# Reading a minibinder's interface with an A/B barrel protein

The target is a stress-response A/B barrel domain-containing protein from Bacillota, possibly just one domain of it. The binder is an 83-residue minibinder.

Target sequence: MKHCILAKYTADAYSRRAELLPRVREIFSAAAEIPGVTGAEVFPNCVDRSNRYDVLIVLEMARDALAAYDESAMHHRWKDEFGPLLEQKAIFDFE

Starting binder sequence: VSERLERLLRRIAEDVSDSDAERAVDFMERFASPRLVRRFRRRLRRTGDARGELLRFVEDVRRELPSAEAERKLKRLRIYLTD

A model of the two together, with the target as the first chain:
């Protein structure tokens, strides 16, 4: 299963998106330590139009690993550090 | 507070873990009255029902804060809870 996170920064955070990208990558570099998660990739948006999300995060995982991901320290760091910086977030899961 | 936002929060709360409910209210301390967060924490200690107390917290924000302020704060809560 691929667990996909689309995130859109607030206007203030958007101006720092290039500085924020390494931190997003650092947080998700720990994802493979979670049982059932094989890895994560982080993609910055490449088309600068106002109706786009700013970053896509794709985790490769077993479907039953979602609970372990939800409770993980790296997931909590993502939510706590980036929650204040986002104005939109969406989840899309597929196989 | 819009009916759409309230319905969405109710649906999300059905799936949220107890740990995430508690963390979401802690996150809201930056944006909500400290009094409302302390009330949630007291209730949670008594009931152990983090999802139920999260929904009471949402209602407290809606009733006790000005409508526009409540809308903004509950939108931030929804984003945090979107997993």
């Amino acid at each position: 299963m691929k667990h996909c996170i689309l995130a859109k920064y607030t206007a203030d955070a958007y101006s720092r998106r290039a500085e924020l990208l390494p931190r997003v990558r650092e947080i998700f570099s720990a994802a493979a330590e979670i049982p059932g998660v094989t890895g994560a990739e982080v993609f910055p948006n490449c088309v600068d139009r106002s109706n786009r999300y700013d970053v896509l995060i794709v985790l490769e995982m077993a479907r039953d690993a979602l609970a372990a991901y939800d409770e993980s320290a790296m997931h909590h760091r993502w939510k706590d550090e980036f929650g204040p910086l986002l104005e939109q977030k969406a989840i899309f899961d597929f196989e | 507070v819009s009916e759409r936002l309230e319905r969405l929060l109710r649906r999300i709360a059905e799936d949220v873990s107890d740990s995430d409910a508690e963390r979401a209210v802690d996150f809201m301390e930056r944006f909500a009255s400290p009094r409302l967060v302390r009330r949630f924490r007291r209730r949670l200690r008594r009931t152990g029902d983090a999802r139920g107390e999260l929904l009471r917290f949402v209602e407290d924000v809606r009733r006790e804060l000005p409508s526009a302020e409540a809308e903004r704060k509950l939108k931030r809560l929804r984003i945090y809870l979107t997993d």

The site has a helical part, including the target's H75, H76, K79, D80, G83 and P84, and a strand running from E87 to I91, with L86 between them. The binder meets it mainly through helix 2, helix 5 and its C-terminal tail. Every structure and outcome here comes from prediction, not measurement.

Each trial mutates the baseline, meaning the best design so far, and is compared with it.

## Helix 2, helix 5 and the tail

If F27->E goes into the binder, is the predicted complex more or less stable? About equally stable, so the starting design remains the baseline. On helix 2, the binder's F27 rests against target G83 and P84. Glutamate gives up that packing and sits near the like-charged target D80, while binder R76 and D83 each lose a hydrogen bond. The contacts do not explain why this costs so little.

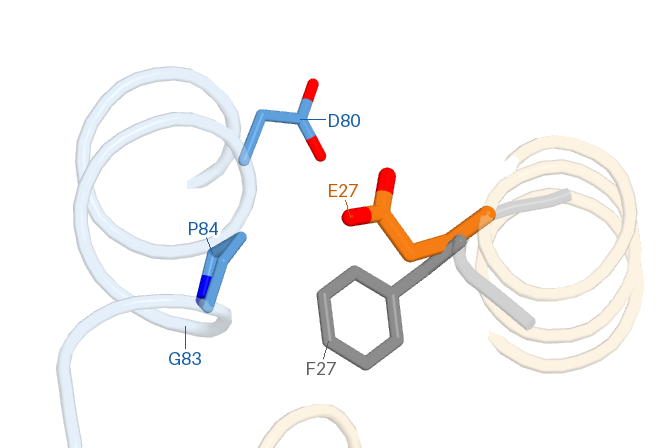
F27->E is shown with the old side chain in gray, the new one in orange, and target D80, G83 and P84 in blue. Each close-up shows one of several predicted models, with close polar atoms joined by dashes; the text counts only contacts that most of the models share.

Weaker or stronger: the binder with Y80->D and T82->W? Far weaker, by prediction. Binder Y80, on helix 5, lies against target K79 and hydrogen-bonds to target D80, while T82 in the tail holds target K89. The variant has no reliable bound structure, and the two mutations cannot be separated here.

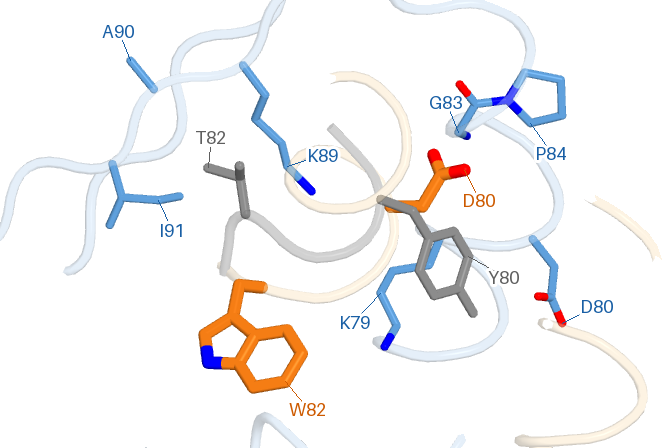
Y80->D and T82->W appear with target residues including K79, D80 and K89.

Would a T82->G variant be expected to beat the baseline at binding? Probably not; it falls far short. Binder T82 touches target K89 and hydrogen-bonds to it through the backbone, but with glycine the binder cannot be placed with confidence. Glycine can make the same backbone bond, so lost packing or a floppier tail is the likelier cause.

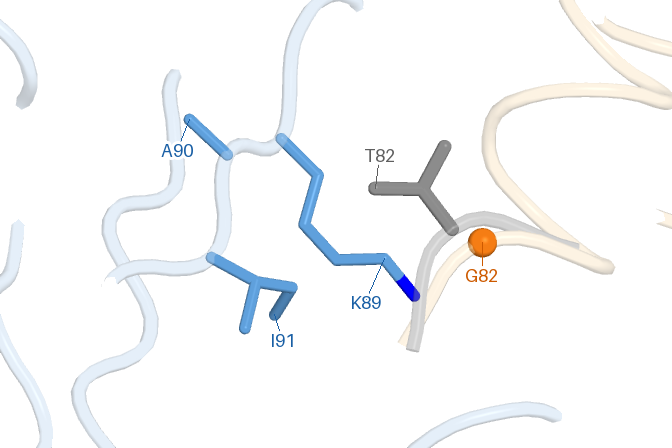
T82->G is drawn beside target K89, A90 and I91.

In predicted binding, is I79->M an improvement or a regression? A regression. Binder I79, on helix 5, nestles against target L86, E87 and K89, with a backbone hydrogen bond to K89. Methionine keeps all this and also reaches target G83 and Q88, while binder R76 gains a bond to the target's L86 backbone. Wider contact is not enough, perhaps because the stiffer, branched isoleucine fits better.

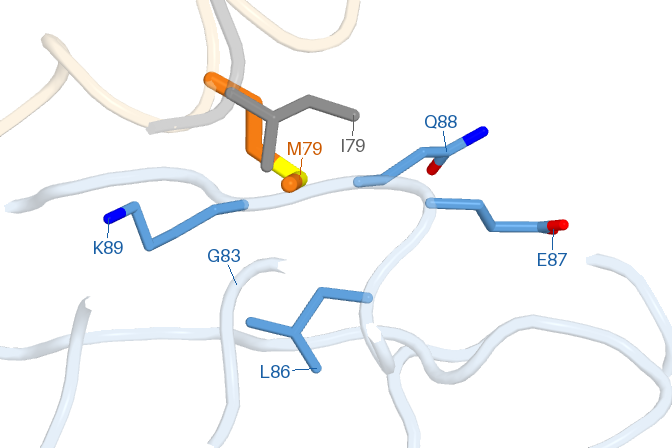
I79->M is shown with target G83 and L86 through K89.

With R23->T and D83->S in the binder, is the modelled complex more or less stable? Less stable. Binder R23 packs against and hydrogen-bonds to target H76 and forms a salt bridge with target D80. The binder's terminal D83 engages target H3, H75 and K79. Both smaller replacements only graze the target, so either could account for the decline.

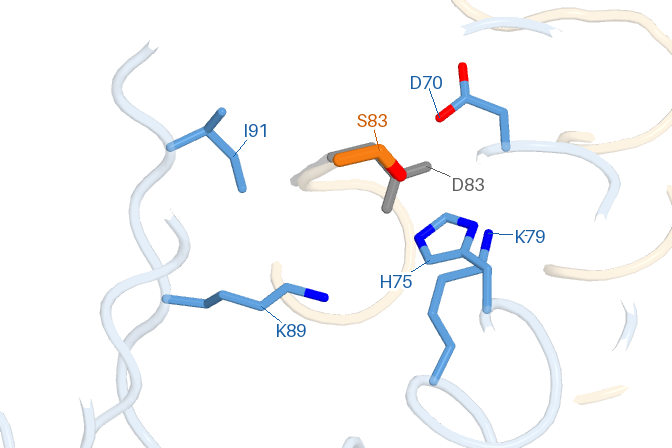
D83->S appears among target D70, H75, K79, K89 and I91.

Is the binder predicted to be weaker or stronger with T82->E? Neither, and the mutation is not kept. Glutamate preserves both the backbone hydrogen bond and the packing with target K89, though binder I79 loses touch with target L86. No salt bridge forms with the lysine. Set beside glycine, this suggests that position 82 needs a side chain, though not necessarily threonine's.

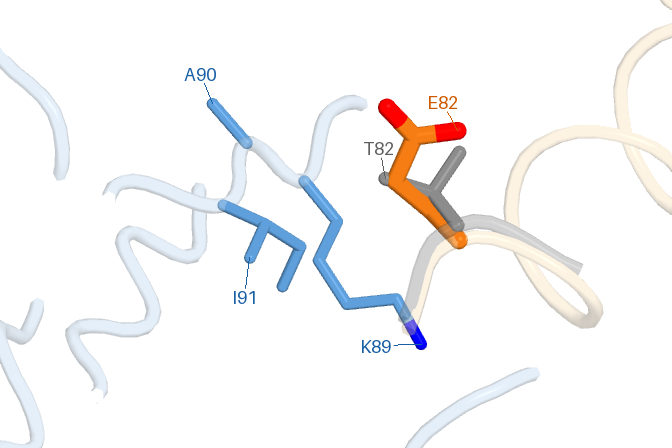
T82->E is drawn next to target K89, A90 and I91.

## Along the target's strand and helical face

Would a variant with D20->N and I79->Q be expected to outdo the baseline? Probably not; it fares far worse. Binder D20, on helix 2, forms a salt bridge with target K79 while lying near the like-charged target E71. Asparagine removes that charge, and glutamine puts a polar group where binder I79 packs. Either might hurt, but no dependable complex emerges to inspect.

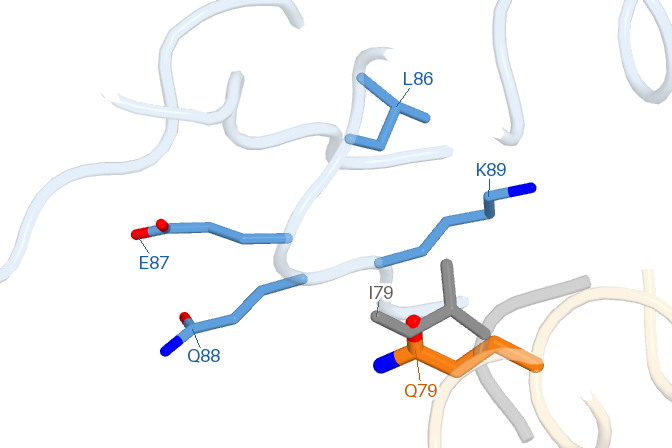
I79->Q is shown with target L86, E87, Q88 and K89.

Is I79->A a step forward or back in computed binding? A step back. Alanine keeps the backbone bond to target K89 but packs only against Q88, giving up the packing on L86, E87 and K89. Binder R76 gains a bond to target L86, while binder Y80 loses its bond to target D80 and binder D83 slips off target H75. Isoleucine's bulk may help seat its neighbours.

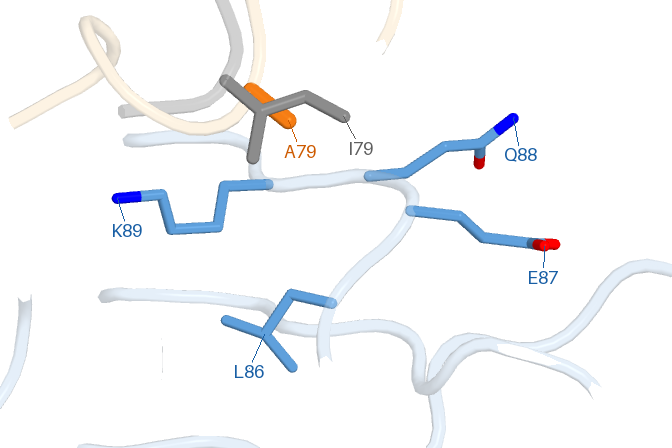
I79->A appears beside target L86 through K89.

If the binder takes D20->Q and Y80->W, does the predicted complex gain or lose stability? It stays about level, and the baseline stands. Tryptophan reproduces tyrosine's contacts with target K79 and D80, plausibly because it too combines an aromatic ring with a hydrogen-bond donor. Glutamine at binder position 20 scarcely reaches target K79, so that salt bridge seems dispensable, at least in this pairing.

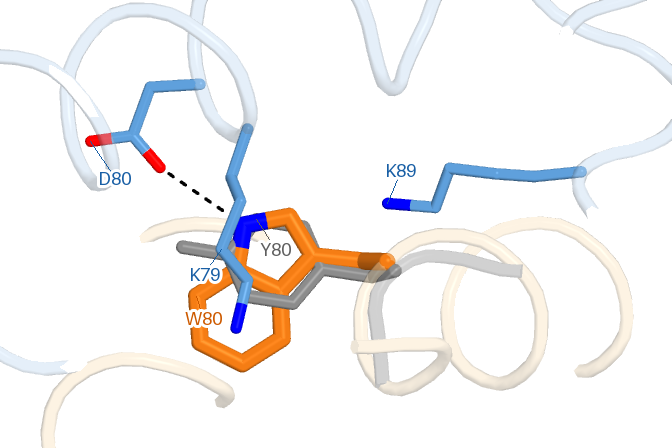
Y80->W is drawn with target K79, D80 and K89.

Weaker or stronger: the binder carrying S17->N and I79->K? Much weaker in the prediction, with no trustworthy placement on the target. In the baseline, the binder's loop residue S17 hydrogen-bonds to target E71. Lysine at binder position 79 would bring a positive charge into a packing site beside target K89, a plausible problem, although this pair alone cannot assign the blame.

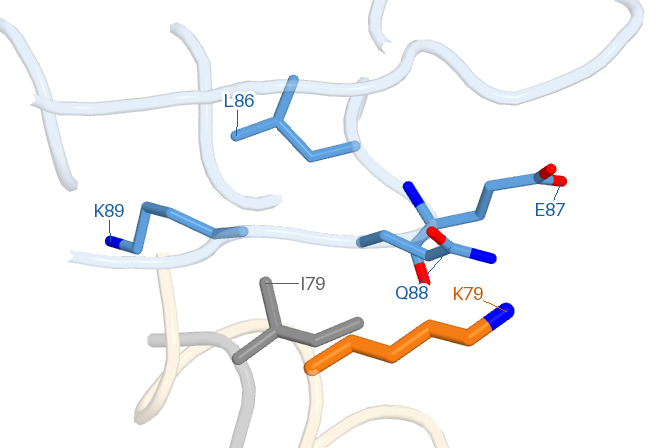
I79->K is overlaid on the baseline's pose, with target L86 through K89.

## The C-terminal residue and its surroundings

Would a variant with S17->N and D83->Q be expected to bind better than the baseline? Probably not; they come out even. Binder N17 keeps the hydrogen bond to target E71, which points toward I79->K as the trouble in the previous trial. Binder Q83 still leans on target H75 and trades the salt bridge with target K79 for a hydrogen bond. Neither mutation is carried forward.

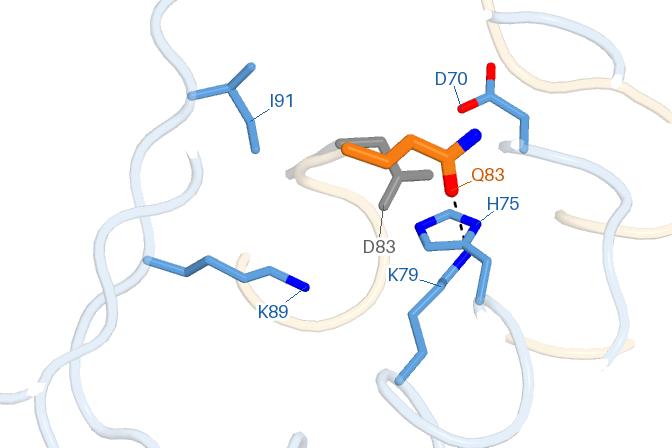
D83->Q is shown among target D70, H75, K79, K89 and I91.

For predicted binding, is D83->N an improvement or a regression? An improvement, and it becomes the baseline. Aspartate pairs with target K79 but also sits near the negative target D70. Asparagine removes that repulsion, stays against target H75 and hydrogen-bonds to K79, though the backbone bond to target H3 goes. Binder R76 also gains bonds to the backbone of target G83 and L86. Charge relief cannot be the whole story, since glutamine makes the same direct contacts without a gain when paired with S17->N. Side-chain length may matter too.

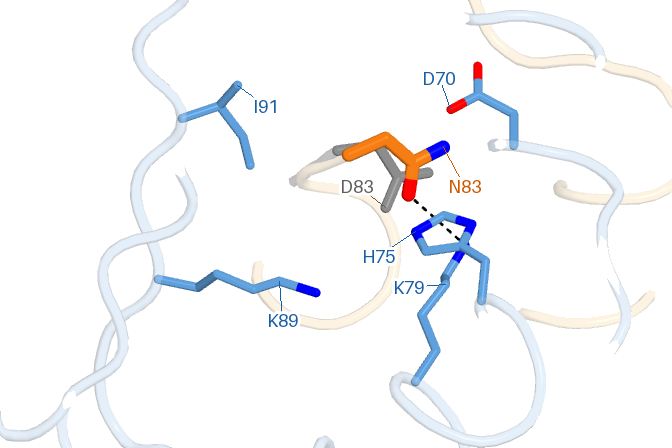
D83->N appears with target D70, H75, K79, K89 and I91.

## Around the target's H76, K79 and D80

If Y80->D and T82->Y go into this new baseline, is the modelled complex more or less stable? Far less stable. The binder's Y80 ring, now lying against both target K79 and D80, is removed, and a bulky ring replaces the threonine beside target K89. No convincing bound arrangement results, echoing the earlier pair containing Y80->D.

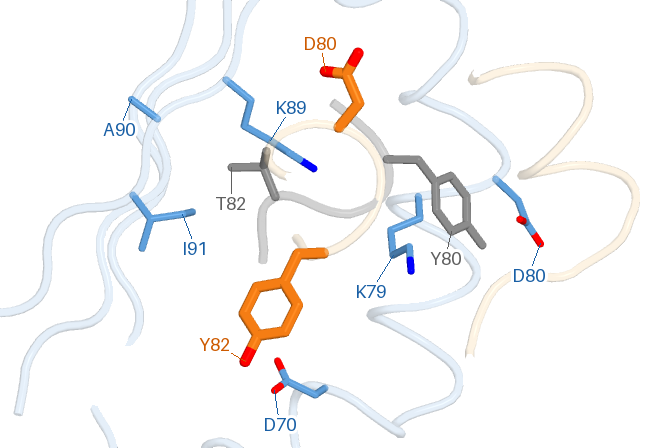
Y80->D and T82->Y are drawn with target residues including K79, D80 and K89.

Is predicted binding weaker or stronger with S17->Y and R23->Q? Weaker. Binder Y17 rests on target D70 instead of bonding to target E71, and binder S19 loses its own bond to E71. Binder Q23 still touches target H76 but lacks arginine's hydrogen bond. Polar contacts disappear in both places, so neither mutation can be singled out.

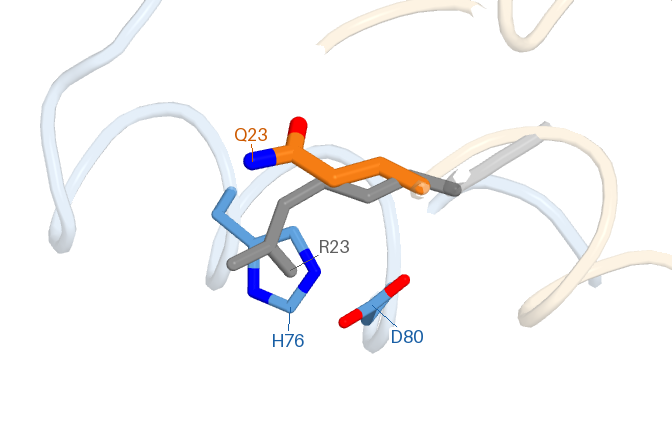
R23->Q is shown beside target H76 and D80.

Would Y80->D alone be expected to beat the baseline? Probably not; it trails by a wide margin. The backbone bond to target K79 survives, but the ring's packing and the hydrogen bond to target D80 vanish. An acid near that acidic target residue may also be repelled. This mutation could by itself explain both earlier pairs containing it, leaving aromatics at binder position 82 unjudged.

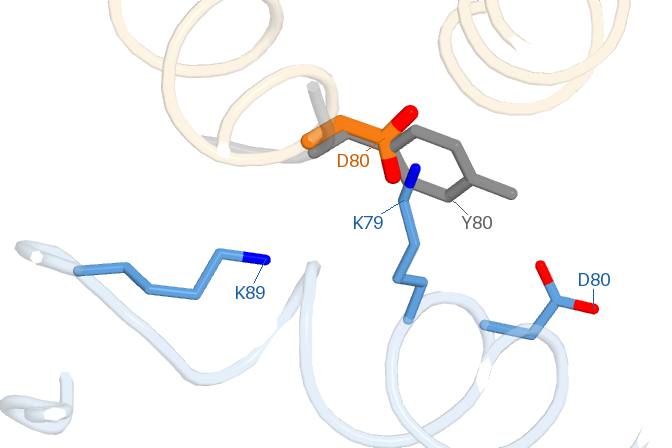
Y80->D appears with target K79, D80 and K89.

Is Y80->W on its own an advance or a setback in computed binding? Neither; it performs on par, and tyrosine stays. Tryptophan retains the packing and backbone bond with target K79 and the hydrogen bond to target D80. Packing on D80 and binder R76's bond to target G83 drop away at little apparent cost. Either ring seems to serve.

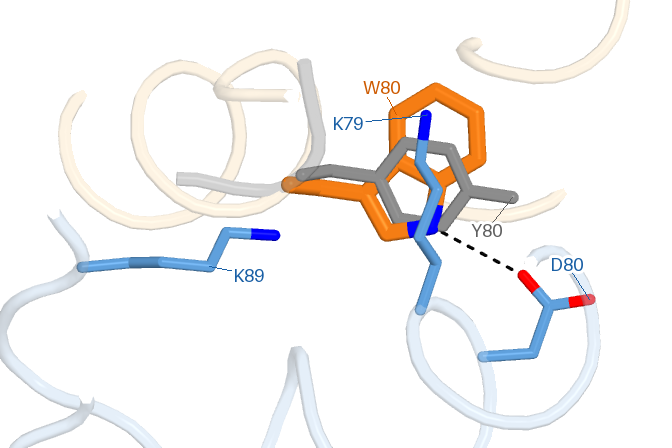
Y80->W is drawn beside target K79, D80 and K89.

## Helix 5 and the backbone near the target's P84

With K73->A and R76->K in the binder, is the predicted complex more or less stable? More stable, and both mutations are kept. Binder position 73 makes no lasting target contact as either residue. Binder R76 hydrogen-bonds to the backbone of target G83, P84 and L86; lysine keeps the latter two bonds and adds packing against P84. Lysine may fit this helix end more snugly, or alanine may steady helix 5, but the trial does not separate them.

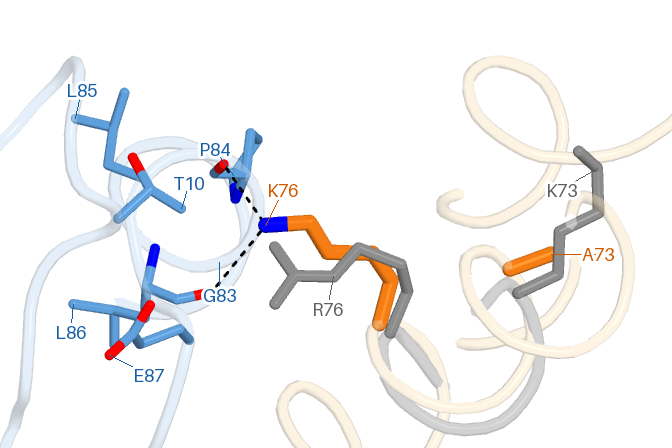
R76->K and K73->A are shown with target T10 and G83 through E87.

## What this target wants from a binder

The best design carries K73->A, R76->K and D83->N, and its predicted binding is far better than the starting design's. Its interface is modelled with confidence, with binder F31 joining F27 against target P84.

Final binder sequence: VSERLERLLRRIAEDVSDSDAERAVDFMERFASPRLVRRFRRRLRRTGDARGELLRFVEDVRRELPSAEAERALKKLRIYLTN

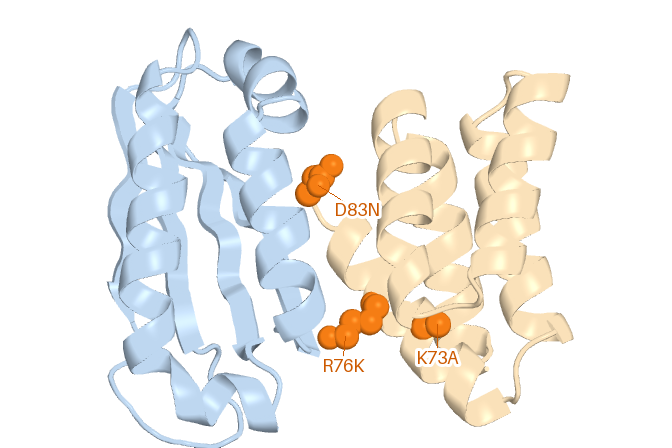
The whole final complex shows the target in pale blue and the binder in pale orange, with side chains that differ from the start as orange spheres.

The predictions favor an interface carried by binder positions 79, 80 and 82. Position 79 does best with isoleucine, a branched hydrophobic side chain against target L86, E87 and K89. Position 80 wants an aromatic hydrogen-bond donor, tyrosine or tryptophan, for target K79 and D80. Position 82 needs a side chain that can lie against target K89, as threonine and glutamate do.

Around that core, the predictions favor asparagine at binder position 83, by target H75 and K79, and lysine at 76 together with alanine at 73. Binder R23 seems worth keeping, though it is replaced only in pairs, while F27 and D20 appear more forgiving.

They most clearly disfavor aspartate at binder position 80 and glycine at 82, followed by alanine or methionine at 79. Polar or charged residues at 79 also look risky, although that evidence comes from paired mutations.